Nanobody edits against a tRNA methyltransferase

The target is a tRNA methyltransferase from Vulcanibacillus modesticaldus, possibly a single domain of it: MNSKLNPITRKFVNQRINTITPAELINLANQYHIPLSIEEAVNIIRILRKEKINIANKHQIMRLIKKIEKVVPPKTFKKIINLLKQF

The starting nanobody and first reference, numbered sequentially like the target: QVQLQESGGGLEQAGDSLRLSCAASGLTLSNYDMGWFRQAPGKEREFVAYISNGGSFTYYTNSVKGRFTISRDNAKNTVYLQMNSLKPEDTAVYYCARNRNALLFSPGATPDYWGQGTQVTVSS

A model of the two together, with the target as the first chain:
């Protein structure tokens, strides 16, 4: 993610991403105009829960993004990538 | 229209407990992350506690960790702050707030709606 986040914000984001539920992800994505089906959200969370995530680990994040690409429609994935660039 | 209303403030002794409530009318809270903030006299408003829209994640400023608990009841459109082991430095006006910013993973994000506040005063 964005390396210019202060240390408190990085701890918050790490804790949030490692605990977020499918329902919470759907609500979050809707606020960014990225509609996710329940099945898509569950698949994304399943990927995120296979390991403990550290947003400062760029190799880990890139690998997770490639896995997420395979479980969402291409239009949805483009929106996710555009959102991540803003961080 | 859209309104957040805090209640439950009052005068307490150090060591006492108090529960604040934040009820919403004209807006739905269940899809939004929520927070509690406080402002002591002569000080800037500061973050106290954060809860995710589904309640699975909570986050606290260090000075209240272990003493305060944020919770929510989405069916009642209400957020709570349970304050245990109160200290004189907890004296402040407490505000609840709804977070709708683009950086949902930030406790410092600017909320889009604020309550009017409820006074909590803790004497020694």
């Amino acid at each position: 993610m964005n390396s210019k986040l202060n240390p408190i914000t990085r701890k918050f984001v790490n804790q949030r991403i490692n605990t977020i539920t499918p329902a919470e992800l759907i609500n979050l994505a809707n606020q960014y105009h990225i509609p996710l089906s329940i099945e898509e959200a569950v698949n994304i969370i399943r990927i995120l829960r296979k390991e403990k995530i550290n947003i400062a680990n760029k190799h880990q994040i890139m690998r997770l993004i490639k896995k997420i690409e395979k479980v969402v429609p291409p239009k949805t994935f483009k929106k996710i990538i555009n959102l991540l660039k803003q961080f | 229209q859209v309104q957040l209303q805090e209640s439950g403030g009052g005068l307490e002794q150090a060591g006492d407990s108090l529960r604040l409530s934040c009820a919403a009318s004209g807006l739905t809270l269940s899809n939004y992350d929520m927070g509690w903030f406080r402002q002591a006299p002569g000080k800037e408003r500061e973050f106290v506690a954060y809860i995710s829209n589904g309640g699975s994640f909570t986050y606290y400023t260090n000075s209240v960790k272990g003493r305060f608990t944020i919770s929510r009841d989405n069916a009642k459109n209400t957020v709570y702050l349970q304050m245990n082991s109160l200290k004189p430095e907890d004296t402040a006006v407490y505000y609840c707030a709804r977070n709708r910013n683009a950086l949902l993973f930030s406790p410092g994000a600017t909320p889009d709606y604020w309550g009017q506040g409820t006074q909590v005063t803790v004497s020694s």

All structures and outcomes here are model predictions, unverified by experiment.

Problem: What do the CDR3 edits A102R and F105L do?

Solution: Predicted binding is weaker. In the reference, Ala102 has no steady partner and Phe105 only grazes the target's Thr9, Phe12 and Val13. The candidate cannot be placed reliably, and those faint contacts do not explain why.

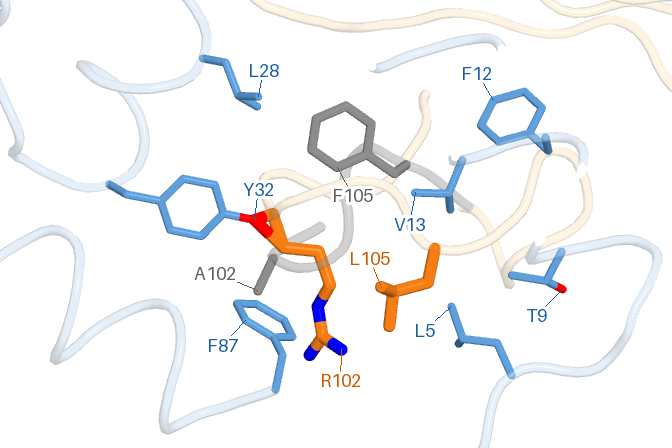
A102R and F105L near target Thr9, Phe12 and Val13, with old side chains gray, new ones orange and target residues blue. Each close-up shows one of several predicted models, with close polar atoms joined by dashes; some don't hold up in repeat predictions, and the text doesn't count them.

Problem: How does CDR3 respond to S106I and P107V?

Solution: The candidate's predicted binding is weaker, and its position is uncertain. Ser106 originally rests against target Thr9, and Pro107 against target Phe12. Proline restricts the backbone, so replacing it may loosen the loop.

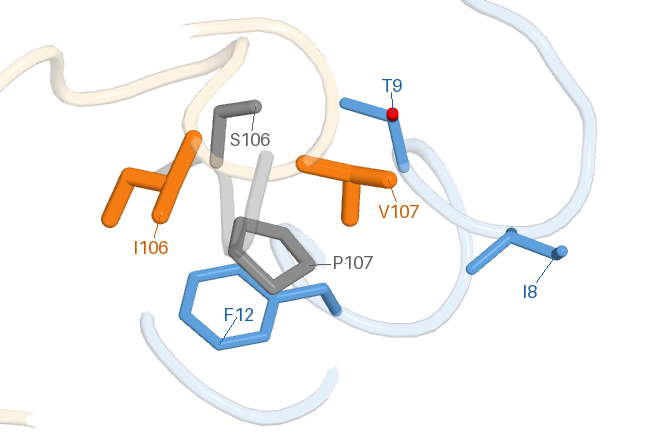
S106I and P107V overlaid on the reference pose, with target Ile8, Thr9 and Phe12.

Problem: What follows from Y50M and N53R in CDR2?

Solution: Predicted binding weakens. The edits remove Tyr50's ring from target Phe12 and replace Asn53, which lies against target Glu24 and hydrogen-bonds to target Asn27. No dependable pose emerges to show what the longer, flexible replacements do.

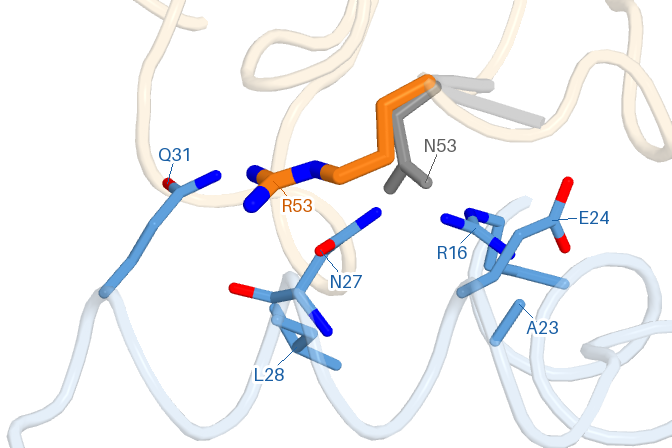
N53R overlaid on the reference pose, near target Glu24 and Asn27.

Problem: What about S56A in CDR2 with S106F in CDR3?

Solution: Predicted binding is about unchanged, so the reference stays. Ala56 lacks serine's hydroxyl bond to target Glu24 but keeps the backbone bond. Phe106 retains the contact with target Thr9 and also reaches Phe12. A polar loss and a nonpolar gain may cancel.

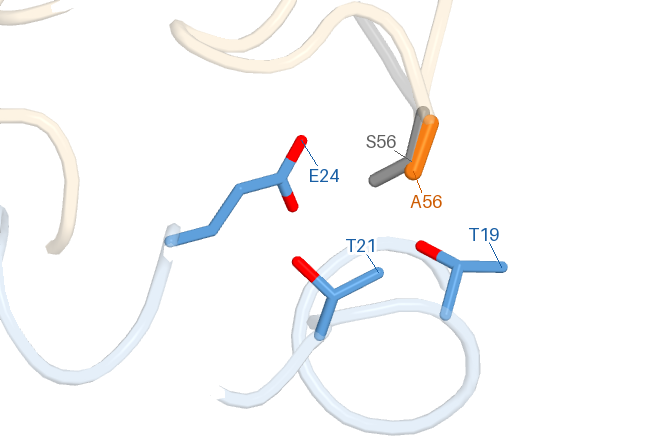
S56A beside target Thr19, Thr21 and Glu24.

Problem: How do S30M and N31L in CDR1 fare with F57A in CDR2?

Solution: They give weaker predicted binding, with no trustworthy pose. Ser30 skims target Asn27 in the reference, while Asn31 leans on it. Phe57 covers the target's Phe12, Gln15 and Arg16, and alanine offers neither that bulk nor a polar group in exchange.

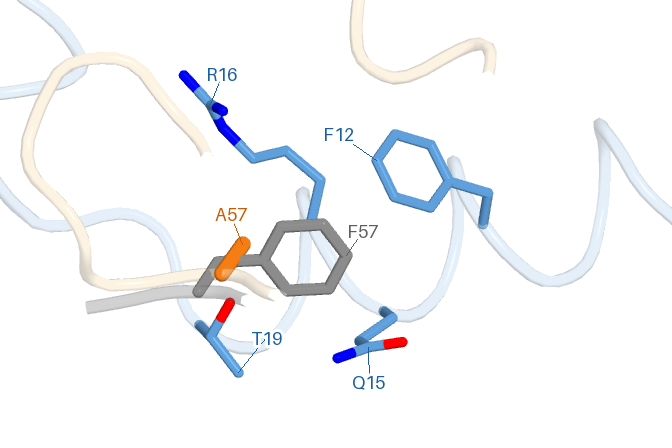
F57A with target Phe12, Gln15, Arg16 and Thr19.

Problem: What happens with N53S, F57N and F105A?

Solution: Predicted binding is stronger, and this candidate becomes the reference. Ser53 keeps the hydrogen bond to target Asn27 with less bulk, Asn57 trades broad ring contact for a hydrogen bond to target Gln15, and Ala105 remains peripheral. The binder's Thr58 and Asn101 gain backbone hydrogen bonds with target Gln15 and Gln31 respectively, while its Asn31 and Tyr32 let go of Gln31. No edit can be credited alone.

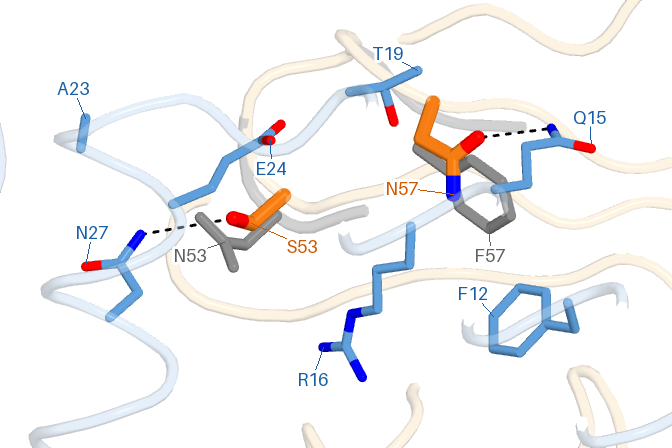
F57N and N53S near target Gln15, Glu24 and Asn27.

Problem: What is the effect of R100L, L103H and L104V in CDR3?

Solution: Predicted binding is much weaker. Arg100 only brushes target Gln31, but Leu103 nestles against the target's Tyr32, Leu83 and Phe87, and Leu104 against its Leu5, Val13 and Phe87. Polar histidine and shorter valine probably suit this oily patch poorly, though the candidate's placement is unresolved.

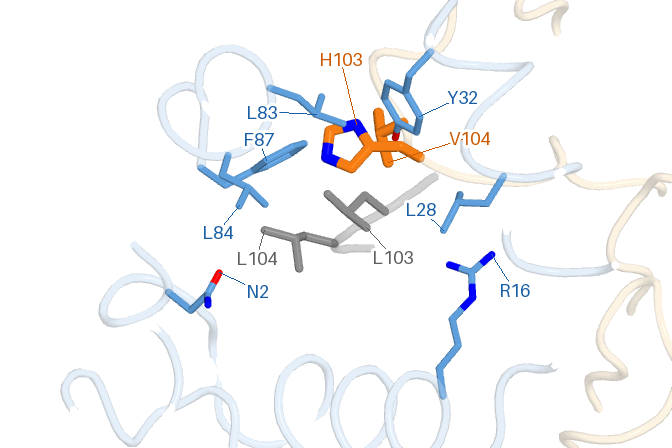
L103H and L104V overlaid on the reference pose, near target Tyr32, Leu83 and Phe87.

Problem: What if N31L accompanies the reversions S53N and N57F?

Solution: Predicted binding holds roughly level, and the edits are not kept. Leu31 sits more loosely on target Asn27, while Asn53 regains contact with target Glu24. Phe57 spreads over the target's Phe12, Gln15, Arg16 and Thr19, but the binder's Thr58 loses its bond to Gln15. Packing seems to offset lost hydrogen bonding.

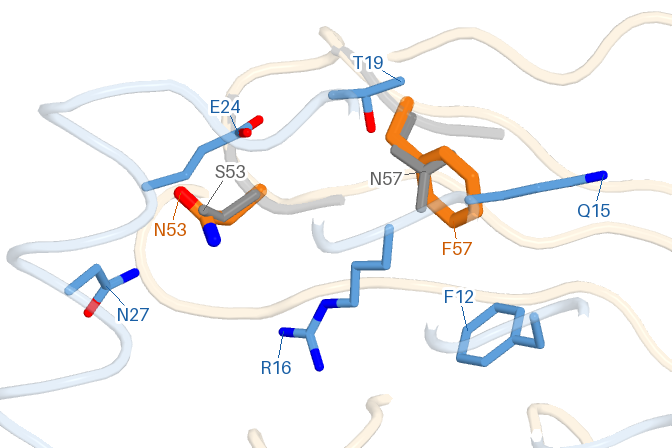
N57F and S53N with target Phe12, Gln15, Glu24 and Asn27.

Problem: How do the CDR2 edits Y50R and Y59F fare?

Solution: Predicted binding is much stronger, making this the new reference. Tyr59 touches only target Phe12, whereas Phe59 also reaches Ile8 and Lys11, perhaps settling closer without the hydroxyl. Arg50 keeps the Phe12 contact despite the like charge of target Arg16 nearby. The binder's Leu104 and Pro107 gain target Met1 and Ile8 respectively, Asn57 shifts its hydrogen bond to target Thr19, and Ser53 loses its bond to target Asn27. Either edit could drive the gain.

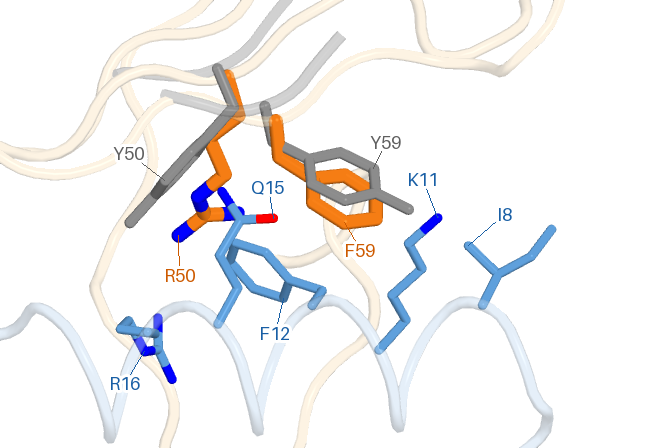
Y59F and Y50R among target Ile8, Lys11, Phe12 and Arg16.

Problem: What do G54S in CDR2 and L104I in CDR3 bring?

Solution: Stronger predicted binding follows, and both carry forward. Ser54 keeps glycine's backbone bond to target Glu24 and adds one from its hydroxyl, a good partner for a carboxylate. Ile104 meets the same target residues as leucine: Met1, Leu5, Val13 and Phe87. The binder's Ser53 now bonds to Glu24, and Asn57 again to target Gln15. The added bonds plausibly help, though neither edit is tested alone.

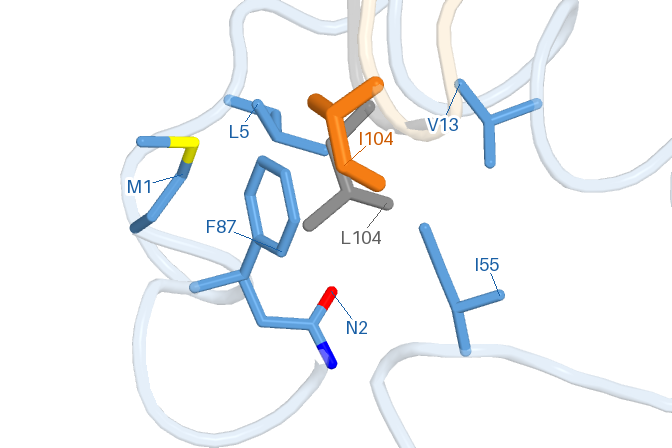
L104I near target Met1, Leu5, Val13 and Phe87.

Problem: What comes of N57D with P107I?

Solution: Predicted binding is far weaker, with no settled pose. Asn57 hydrogen-bonds to target Gln15 in the reference, and aspartate swaps its amide for a charge that cannot donate such a bond. Isoleucine replaces the rigid Pro107 lying against target Ile8 and Phe12. Either change could matter.

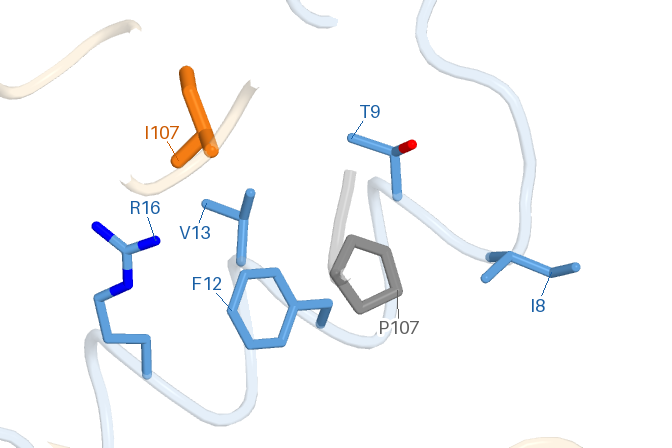
P107I overlaid on the reference pose, near target Ile8 and Phe12.

Problem: How does CDR3 take N101S and A105L?

Solution: The pair makes predicted binding much weaker and the placement unclear. Asn101 rests on target Leu28, which shorter serine may not reach. Ala105 just skirts the target's Thr9, Phe12 and Val13. Leucine there could crowd the loop, but the starting design holds phenylalanine, so size alone is an incomplete explanation.

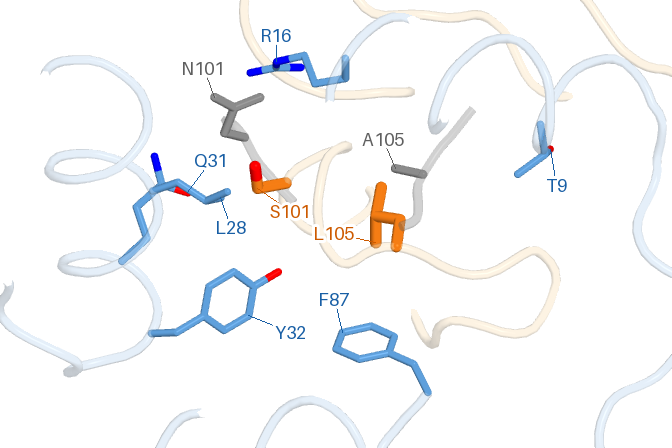
N101S and A105L near target Thr9, Leu28 and Gln31.

Problem: What does N57F do when paired with A102P?

Solution: Predicted binding becomes much weaker. Phe57 covers the target's Phe12, Gln15 and Arg16, but the hydrogen bonds from binder positions 57 and 58 to Gln15 disappear. Pro102 retains alanine's backbone bond to target Arg16, while Ile104 slips off target Val13. Since Phe57 is tolerated earlier, proline or the changed surroundings may contribute.

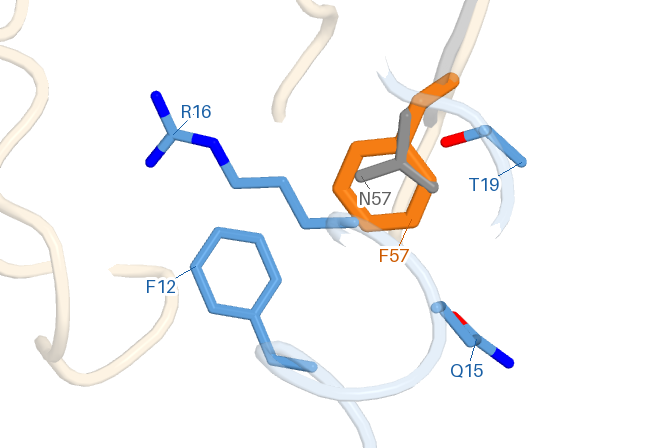
N57F with target Phe12, Gln15, Arg16 and Thr19.

Problem: What results from S52Y, T58K and L103F?

Solution: The result is far weaker predicted binding, without a credible pose. Bulky tyrosine replaces Ser52, which hydrogen-bonds to target Glu24. Thr58 bonds to target Gln15 through the backbone, and lysine brings positive charge toward an already basic helix. Phenylalanine may fit less well than Leu103 among the target's Tyr32, Leu83 and Phe87.

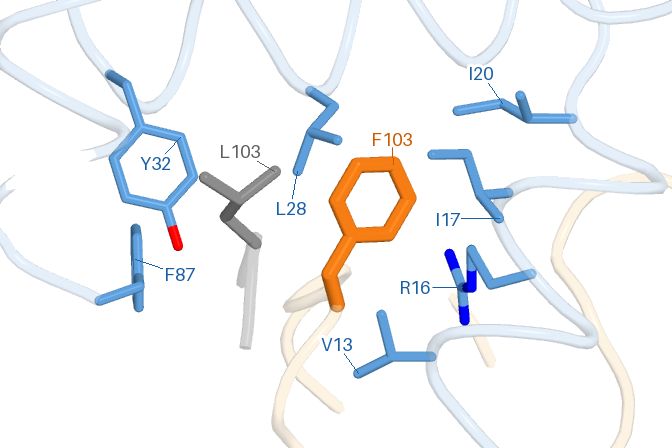
L103F near target Leu28, Tyr32 and Phe87.

Problem: How do R50S and P107H fare together?

Solution: Predicted binding is again much weaker, and the model cannot position the candidate with assurance. Arg50 and Pro107 both press against target Phe12. Serine removes the like charge near target Arg16 but is probably too short to cover the ring, while histidine puts a polar group at a nonpolar contact.

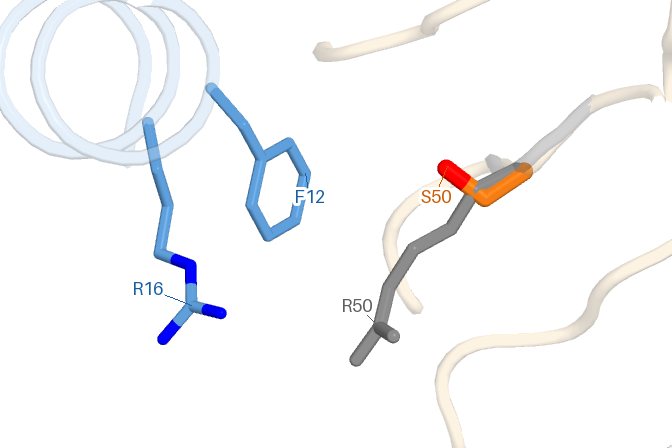
R50S and P107H as a variant overlaid on the reference pose, with R50S shown near target Phe12 and Arg16.

Problem: What about N31L, N57F and A105F combined?

Solution: This candidate has far weaker predicted binding. Position 31 moves from target Asn27 to Ala23 and Glu24, Phe57 meets the target's Lys11, Phe12 and Gln15, and Phe105 meets its Ile8, Thr9 and Phe12. The nanobody appears to shift, losing backbone bonds to target Gln15 and Arg16 and Phe59's contact with Phe12. The new packing evidently does not compensate.

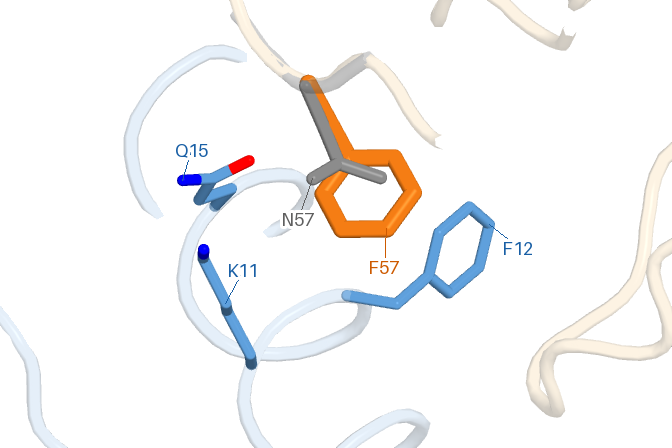
N57F near target Lys11, Phe12 and Gln15, with the old binder overlaid on the new pose.

Problem: How does CDR2 respond to S53N and S56D?

Solution: Much weaker binding is predicted. Ser56 hydrogen-bonds to target Glu24 and the backbone of target Thr19, whereas Asp56 finds no lasting partner. Asn53 only grazes Glu24, Ser54 loses its backbone bond there, and Asn57 leaves target Gln15. Because Asn53 and Ala56 are each tolerated earlier, repulsion between aspartate and Glu24 is a likely cause.

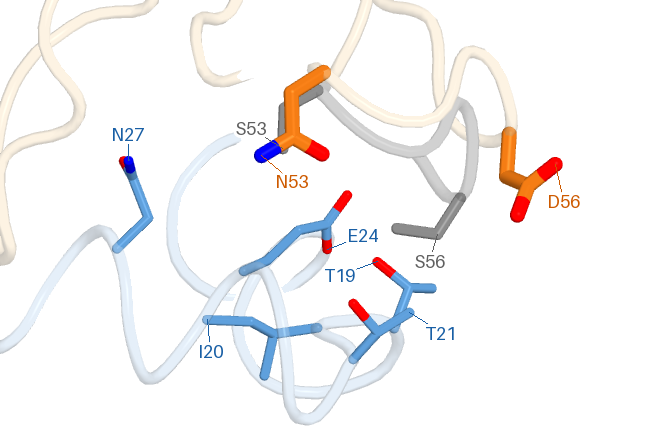
S56D and S53N near target Thr19, Glu24 and Asn27.

The best design overall carries Y50R, N53S, G54S, F57N, Y59F, L104I and F105A. Its predicted binding is much stronger than the starting nanobody's, with moderate confidence in the modelled interface: QVQLQESGGGLEQAGDSLRLSCAASGLTLSNYDMGWFRQAPGKEREFVARISSSGSNTFYTNSVKGRFTISRDNAKNTVYLQMNSLKPEDTAVYYCARNRNALIASPGATPDYWGQGTQVTVSS

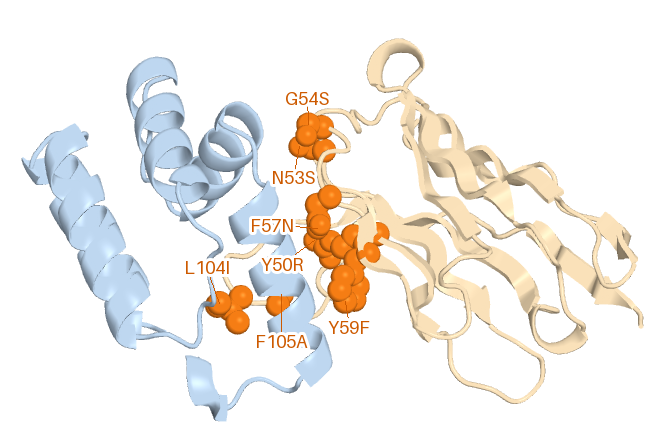
The final complex, with the target pale blue, the binder pale orange and side chains that differ from the start as orange spheres.

Against this target, the predictions favor small hydroxyl side chains at binder positions 52, 53, 54 and 56, surrounding target Glu24, and a neutral amide at 57, which joins Thr58 in bonding to target Gln15. They favor covering target Phe12 with a long side chain at 50, phenylalanine at 59 and proline at 107. Branched aliphatic residues at 103 and 104 suit the target's oily patch around Leu5, Val13, Tyr32, Leu83 and Phe87, with alanine at 102 and 105.

The predictions discourage negative charge at 56 or 57, bulk at 52, replacing Pro107, enlarging Ala105, and polar or aromatic residues at 103. Every candidate combines edits, so these preferences remain inferences.